User: The target is a tail assembly chaperone from Thermodesulfobacteriota, possibly just one domain of it, and the binder is an antibody Fv.

Target sequence: MSQRKFRRAQQKSGKPQSQPQPSPSTTHQPSVQALVWYKEEHWLTLKEMFVDGDMLPASFDDWLTRAEKMKKDAEAAGDAVIKVFIDPETFPGWCESKGLPMDSEARSQLAIEVAQAQSFSV

Starting Fv: VH: QVQLVQSGAEVKKPGSSVKVSCKASGYTFNIGSISWVRQAPGQGLEWMGRIDPNYGTTNYAQKFQGRVTITADKSTSTAYMELSSLRSEDTAVYYCARPDLFGDRPNSLGYWGQGTTVTVSS VL: QSVLTQPPSASGTPGQRVTISCSGSSSNFGDLLINWYQQLPGTAPKLLIYDDKFRPRGVPDRFSGSKSGTSASLAISGLQSEDEADYYCAAWIPKTYAWVFGGGIKLTVL

Here is the predicted structure of the unmutated complex.
């Protein structure tokens, strides 16, 4: 009785879904990554202004090193990168108009909106 | 604030499929990817795949390629994970998770759903 | 895909400093940013450390992370009974758009 007499369709390549999804390593289509960016002259002002400024690196140079790595990694995966600079003169008003605190979630939402606007221009 | 609320526990028969939902609130749904991570009883965390709701791109762990489908509905801020051809080894708690955006970098899984227990039994 | 390796268990007594390790088999381990998760019994994982060494708000400073060579460490000073949990290292793999988790380590507080 130890015999596994089974109509094992040994090929169980059932169709798990009706639509194929591209593999990220073989069929990943280039997309646009909007990355929040800062100018050095704005760094201290923005860091003090943000509700979550204490979660940012202590220095601009430390931040830039990590931001450049993130950009490099996105480009190596085939994505285009848009740097979205947070402007201390306009960001507070934008956050107020959205009812958002000045934090990382708001910065990311602005970055996505800018990238989407650029996709429709020209 | 940021919350990920998952659908309730499921009991499934071998060979069937399960679709778990993850409703996001307290943020703009597009700003972070959603990952699915499972944990079998007494076992470690196992990443299954992700979706970028902004671009609709997905990436799946090789182990689940062909059996898992991850989708997102931006209009309801809900992600879904469907696992097909269920076996007893798929009995696990299934979590959704999204990045915390510390330093404007989505390199962490900082927000987790409560988990959904899926039991596959004959 | 890099494999992150953790010992299966560790133990300590209250007040001790314990170090939990995570090592990689990839020559690119140094380029990975290591996150650490705590999982208390019956709960979802909680992020303790991100990007090798940074703490989210609300994580006590007795938790610290470091990375050197092909190894990363989570140190817990002033060990408490509520620190008894499973601990996972994890990394984002940019080339494959994938997360990888270590196998986890069960910390017992005696």
């Amino acid at each position: 009785m130890s015999q596994r007499k089974f109509r094992r369709a040994q090929q169980k390549s059932g169709k798990p879904q009706s639509q194929p999804q591209p593999s990220p390593s073989t069929t990943h289509q280039p997309s646009v990554q909007a990355l929040v960016w800062y100018k050095e002259e704005h760094w201290l002002t923005l860091k003090e202004m943000f509700v979550d400024g204490d979660m940012l690196p202590a220095s601009f140079d430390d931040w830039l090193t990590r931001a450049e790595k993130m950009k490099k990694d996105a480009e190596a995966a085939g994505d285009a990168v848009i740097k979205v600079f947070i402007d201390p003169e306009t960001f507070p008003g934008w956050c107020e108009s959205k009812g958002l605190p000045m934090d990382s979630e708001a910065r990311s939402q602005l970055a996505i909106e800018v990238a989407q606007a650029q996709s429709f221009s020209v | 604030q940021v919350q990920l609320v998952q659908s309730g526990a499921e009991v499934k028969k071998p060979g069937s499929s399960v679709k778990v939902s993850c409703k996001a609130s307290g943020y703009t749904f597009n700003i972070g990817s959603i990952s699915w991570v499972r944990q079998a009883p007494g076992q470690g965390l196992e990443w299954m795949g992700r979706i970028d709701p902004n671009y609709g791109t997905t990436n799946y762990a090789q182990k689940f390629q062909g059996r898992v489908t991850i989708t997102a509905d931006k209009s309801t801020s809900t992600a879904y994970m469907e696992l097909s051809s269920l076996r007893s080894e798929d009995t696990a708690v299934y979590y959704c998770a999204r990045p915390d955006l510390f330093g404007d970098r989505p390199n962490s899984l900082g927000y987790w759903g409560q988990g959904t227990t899926v039991t596959v039994s004959s | 895909q890099s494999v992150l390796t953790q010992p299966p268990s560790a133990s300590g007594t209250p007040g001790q400093r314990v170090t939990i390790s995570c090592s990689g088999s990839s020559s690119n381990f140094g380029d990975l940013l290591i996150n650490w998760y705590q999982q208390l019994p019956g709960t979802a994982p909680k992020l303790l450390i991100y990007d090798d060494k940074f703490r989210p708000r609300g994580v006590p400073d007795r938790f610290s992370g470091s990375k050197s060579g092909t190894s990363a460490s989570l140190a817990i000073s002033g060990l408490q009974s509520e620190d008894e949990a499973d601990y996972y290292c994890a990394a984002w793999i940019p080339k494959t758009y994938a997360w990888v988790f270590g196998g986890g380590i069960k910390l017992t507080v005696l």

What does the site look like?

Reply: It is largely helical, with some strand and loop. It mixes charged residues such as Asp54, Arg66, Glu105 and Arg107 with nonpolar ones such as Val36, Met55 and Met70. All structures and outcomes here are computed predictions, untested by experiment.

Antibody residues carry H: for the heavy chain or L: for the light chain, and target residues have no prefix. Numbering runs sequentially along each chain. Each mutant is compared with the reference, the best design so far.

User: What does H:D104K do to the starting design?

Reply: Predicted binding is much weaker. H:Asp104, in CDR-H3, lies against Val36, hydrogen-bonds to Tyr38 and forms a salt bridge with Arg107. With lysine, the antibody has no reliable placement. A positive charge facing Arg107 probably turns attraction into repulsion.

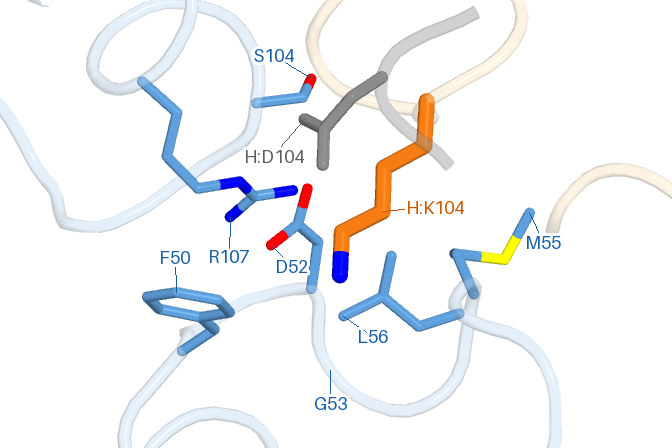
H:D104K laid onto the reference pose near Met55, Ser104 and Arg107, with the old side chain gray, the new one orange and target residues blue. In every panel, a dashed line is a polar contact in that particular model; the text goes by what most predictions agree on, which may be fewer bonds.

User: What about H:T28Y + L:D31W?

Reply: The modelled interaction gets far weaker. In the reference, H:Thr28 in CDR-H1 hydrogen-bonds to Gln109, and the backbone of L:Asp31 in CDR-L1 bonds to Lys69. The mutant gives no dependable complex to inspect. Either large ring could be hard to accommodate, and their effects cannot be separated.

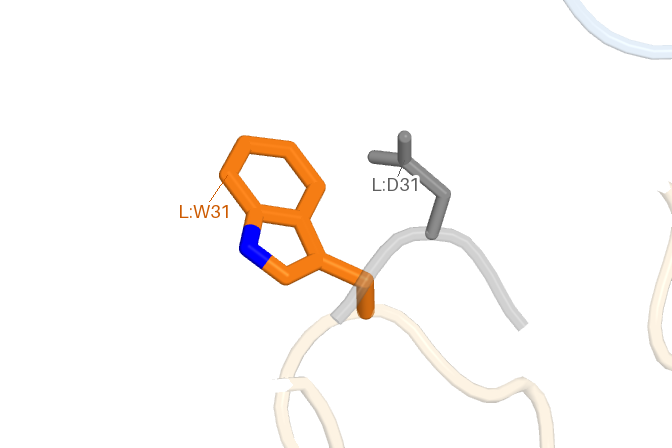
The L:D31W mutation, with no target residue near enough to draw.

User: And L:D31T alone?

Reply: Predicted binding is again much weaker, and the docking becomes uncertain. Since the original bond to Lys69 uses the backbone, the contacts do not explain the loss. Threonine branches close to the main chain and may favor a different loop shape.

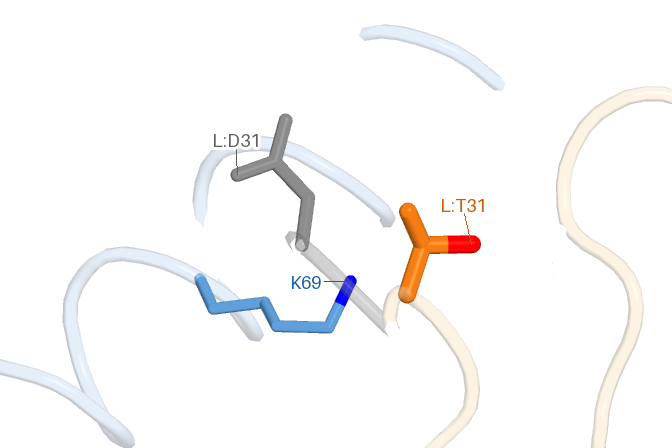
L:D31T beside target Lys69.

User: How does H:T28P + L:Y97V fare?

Reply: This pair greatly weakens the modelled interaction. L:Tyr97 in CDR-L3 rests against His28 and Ala77 and hydrogen-bonds to Asp79. Valine lacks its reach and hydroxyl, while proline at H:28 cannot offer Gln109 a side-chain hydrogen bond and restricts the backbone. No trustworthy pose emerges, and either mutation could be responsible.

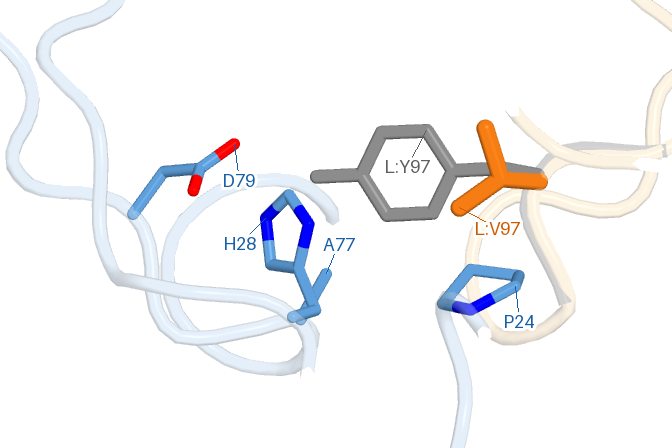
L:Y97V laid onto the reference pose, with Pro24, His28, Ala77 and Asp79.

User: What happens with H:R105S?

Reply: Predicted binding is stronger, and this mutant becomes the reference. H:Arg105 in CDR-H3 lies against Met70, whereas serine only grazes it. The antibody shifts, and L:Tyr97 gains a hydrogen bond to Gln33. Removing a long, charged side chain beside a nonpolar methionine may let the rest of the interface settle better.

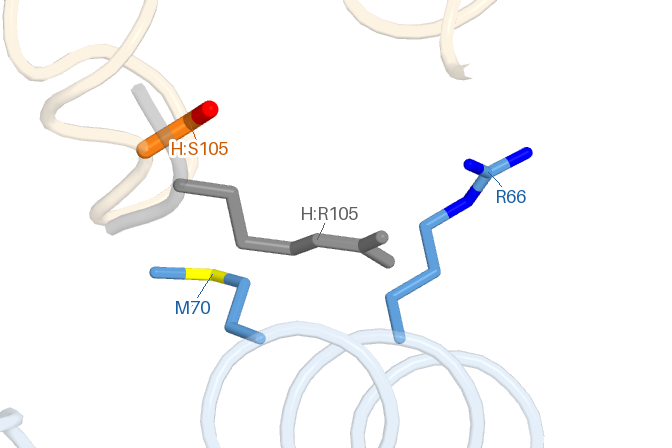
H:R105S with target Arg66 and Met70.

User: And H:R98E on that background?

Reply: The modelled interaction becomes much weaker. H:Arg98 in CDR-H3 forms a salt bridge with Glu105, and the glutamate mutant cannot be placed with confidence. The likely cause is that two negative charges now face each other.

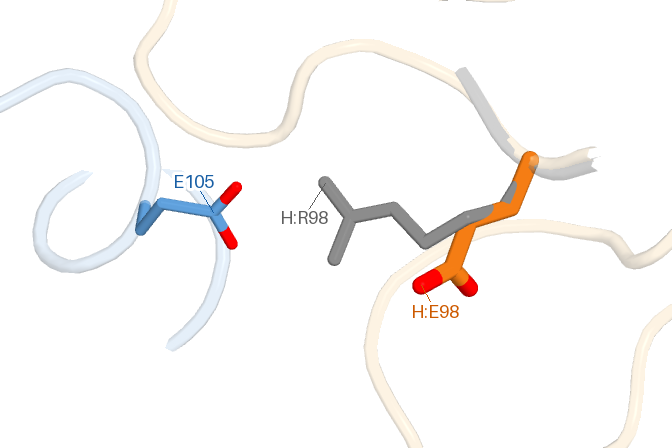
H:R98E laid onto the reference pose beside Glu105.

User: What does H:G103P + L:D31G give?

Reply: Weaker predicted binding, so the reference stays. H:Gly103 in CDR-H3 brushes Met55 and Leu56, while proline makes no consistent contact in the shifted pose. L:Gly31 keeps the backbone bond to Lys69. Proline may constrain a loop that needs glycine's flexibility, though the pair does not isolate that effect.

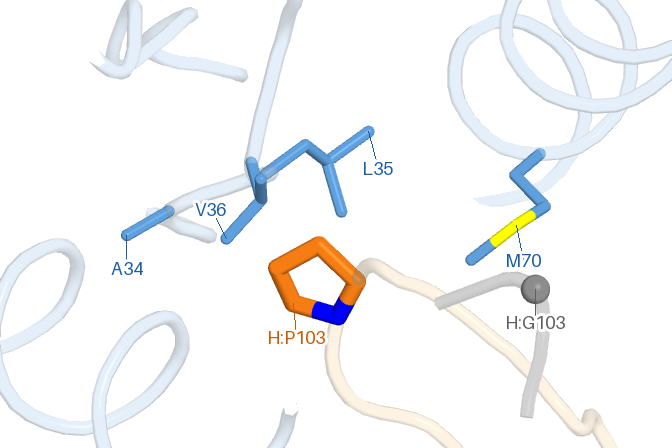
H:G103P with the reference binder laid onto the new pose, near Ala34, Leu35, Val36 and Met70.

User: How about H:N54L + L:D31R?

Reply: Predicted binding is far weaker. H:Asn54 in CDR-H2 hydrogen-bonds to Gln116, which leucine's side chain cannot do. Arginine at L:31 brings bulk and positive charge to the residue whose backbone bonds to Lys69. Either could hurt, but there is no reliable mutant structure to check.

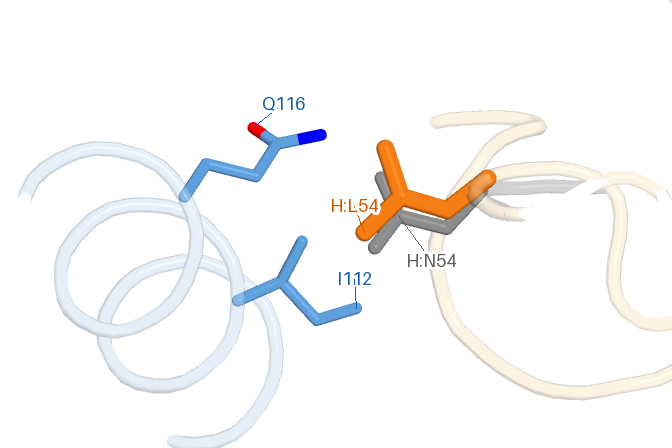
H:N54L laid onto the reference pose, with Ile112 and Gln116.

User: What comes of L:L33W + L:F54Y?

Reply: The modelled interaction gets stronger, and both mutations join the reference. L:Leu33 in CDR-L1 contacts Lys69, while tryptophan spreads across Arg66, Lys69 and Met70. In CDR-L2, L:Tyr54 leans on Arg66 as phenylalanine does. The bond from L:Tyr97 to Gln33 is lost. A broad ring plausibly suits methionine and the hydrocarbon stems of arginine and lysine, but the gain belongs to the pair.

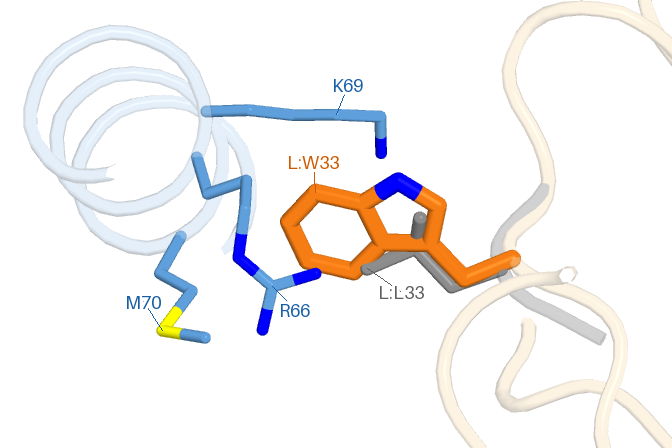
L:L33W with target Arg66, Lys69 and Met70.

User: What is the effect of H:T28G?

Reply: Predicted binding is about the same, and the reference keeps threonine. H:Thr28 touches and hydrogen-bonds to Gln109, whereas glycine holds no lasting contact and the pose moves. That bond appears dispensable, perhaps because water can satisfy Gln109 equally well.

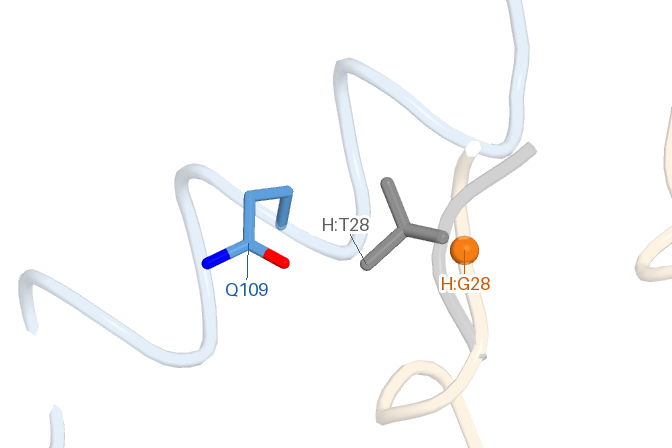
H:T28G beside target Gln109.

User: And L:W33F?

Reply: The strength of the modelled interaction hardly changes, so tryptophan stays. Despite a shift in pose, phenylalanine covers the same Arg66, Lys69 and Met70. A smaller aromatic face seems sufficient for this patch.

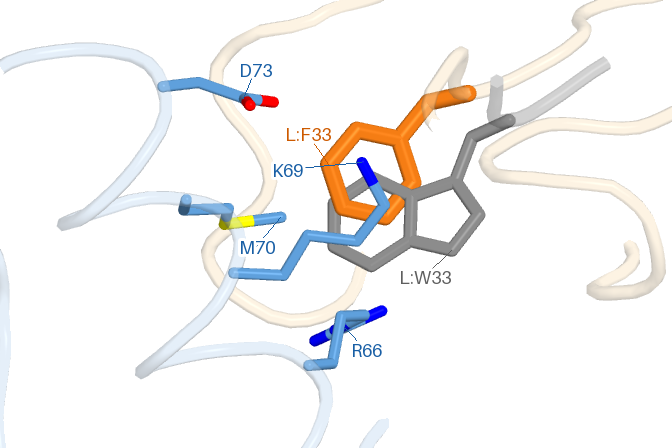
L:W33F among target Arg66, Lys69, Met70 and Asp73.

User: How does H:Y27R + L:R57D compare?

Reply: It makes predicted binding much weaker. L:Arg57 in CDR-L2 forms a salt bridge with Asp54 and lies against Met55; aspartate loses the bridge and scarcely reaches Met55. In CDR-H1, H:Tyr27 skims Glu105, while arginine contacts Leu100 instead.

The antibody also moves, separating H:Thr28 from Gln109, H:Arg98 from Glu105 and L:Trp33 from Met70. Repulsion from Asp54 is a plausible cause, although the heavy-chain mutation may contribute.

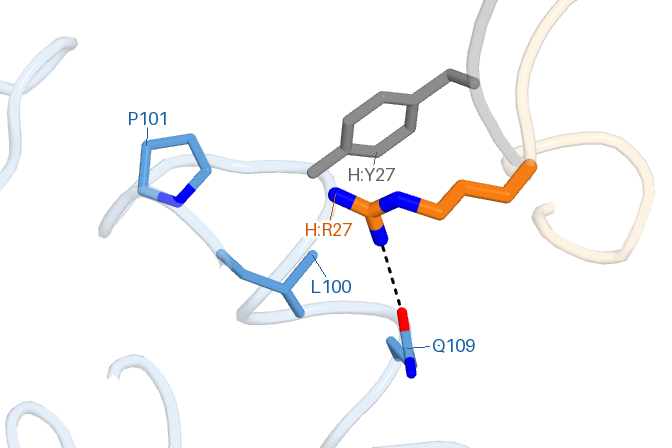
H:Y27R with the reference binder laid onto the new pose, near Leu100, Pro101 and Gln109.

User: What about H:F102L?

Reply: Predicted binding is stronger, making this the new reference. Both side chains at this CDR-H3 position sit against Met55, and the pose shifts. The contacts alone do not explain the gain, though the smaller leucine may fit the methionine more comfortably while staying nonpolar.

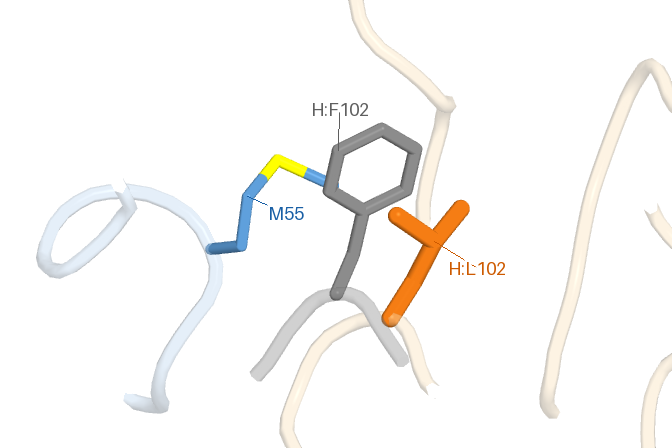
H:F102L beside target Met55.

User: What does H:D52N do?

Reply: The modelled interaction gets much weaker. Neither aspartate nor asparagine at this CDR-H2 position holds a persistent target contact, yet the pose changes and H:Leu101 loses its packing against Glu105. The effect looks indirect: the charge may support loop shape or longer-range attraction.

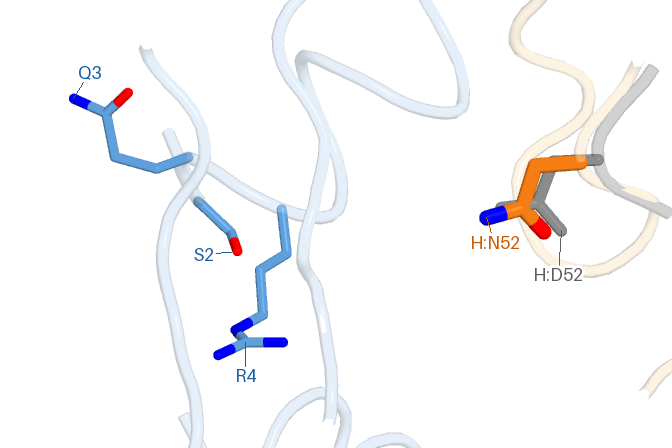
H:D52N with target Ser2, Gln3 and Arg4.

User: And H:D100G?

Reply: Far weaker predicted binding results. H:Asp100 in CDR-H3 only lightly touches Ser104 and Glu105, and glycine has no stable contact, but its neighbors change partners as the pose shifts. H:Leu101 loses its backbone bond to Ser104 and its packing on Glu105, and H:Leu102 leaves Met55 for Ser108.

A new backbone bond from H:Gly103 to Ser108 and a contact between L:Tyr54 and Pro57 do not compensate. Aspartate probably helps hold the loop in a shape that glycine cannot maintain.

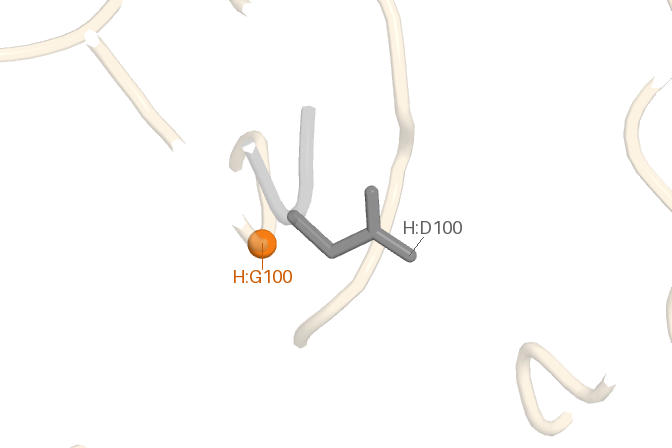
The H:D100G mutation, with no target residue within drawing range.

User: What happens with L:Y97N?

Reply: Predicted binding is essentially unchanged, and tyrosine is retained. In this reference, L:Tyr97 contacts His28 and Ala77 and hydrogen-bonds to Gln33 and Asp79. Asparagine stays against Ala77 and bonds to its backbone, while the pose shifts and H:Thr28 loses its bond to Gln109. The new polar contact may offset the losses, an option that valine's side chain lacks.

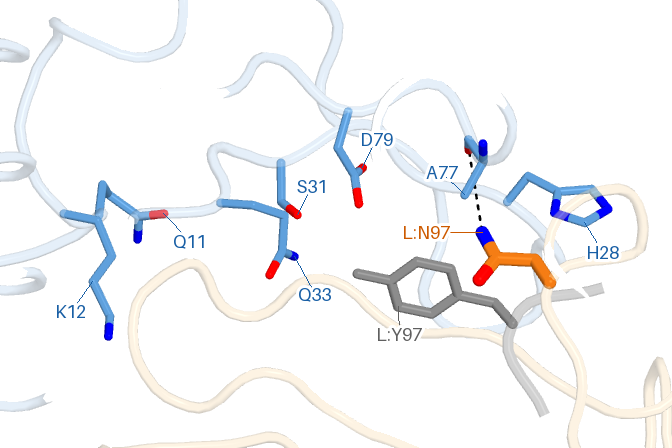
L:Y97N with target residues including His28, Gln33, Ala77 and Asp79.

User: How does L:D31G + L:W33F fare?

Reply: The modelled interaction is about as strong as before, so neither mutation is kept. L:Gly31 loses the backbone bond to Lys69 and only brushes it, while L:Phe33 preserves the contacts with Arg66, Lys69 and Met70. In the shifted pose, the H:Gly103 backbone bonds to Arg66 and L:Tyr54 meets Pro57, which may compensate. A negative charge at L:31 is apparently not essential in this setting.

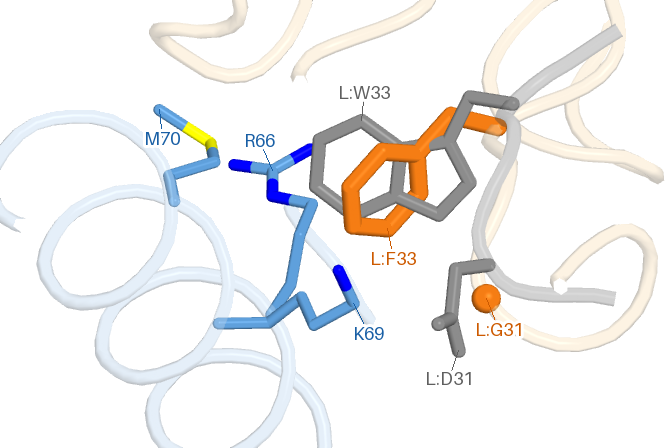
L:D31G + L:W33F with target Arg66, Lys69 and Met70.

User: Which design ranks best overall?

Reply: The one carrying H:F102L + H:R105S + L:L33W + L:F54Y. Its predicted binding is much stronger than that of the starting design, and its interface is modelled with confidence.

Its sequence: VH: QVQLVQSGAEVKKPGSSVKVSCKASGYTFNIGSISWVRQAPGQGLEWMGRIDPNYGTTNYAQKFQGRVTITADKSTSTAYMELSSLRSEDTAVYYCARPDLLGDSPNSLGYWGQGTTVTVSS VL: QSVLTQPPSASGTPGQRVTISCSGSSSNFGDLWINWYQQLPGTAPKLLIYDDKYRPRGVPDRFSGSKSGTSASLAISGLQSEDEADYYCAAWIPKTYAWVFGGGIKLTVL

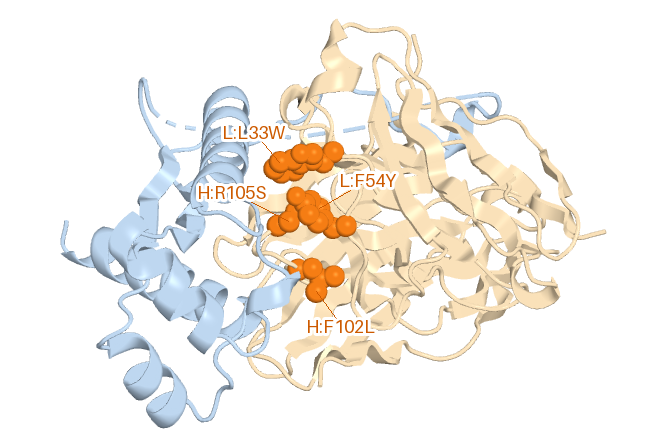
The whole final complex, with the target pale blue, the binder pale orange and side chains that differ from the start as orange spheres.

User: What does this target want from a binder?

Reply: The predictions favor matched charges: H:Asp104 facing Arg107 and Tyr38, and H:Arg98 facing Glu105. L:Arg57 facing Asp54 fits the pattern, though its evidence comes from a double mutant. L:Asp51 also pairs with Arg66, but no mutant probes it.

Around the methionines, they favor leucine at H:102 against Met55 and a small serine over arginine at H:105 near Met70. They also favor an aromatic ring at L:33 across Arg66, Lys69 and Met70, in combination with L:Tyr54. H:Asp52 and H:Asp100 are best kept despite their sparse contacts, whereas H:28 tolerates glycine and L:97 tolerates asparagine.

The predictions argue against reversing the salt-bridge charges and against threonine at L:31. Less certainly, since these appear only in pairs, they disfavor bulky residues at L:31 and proline at H:28 or H:103.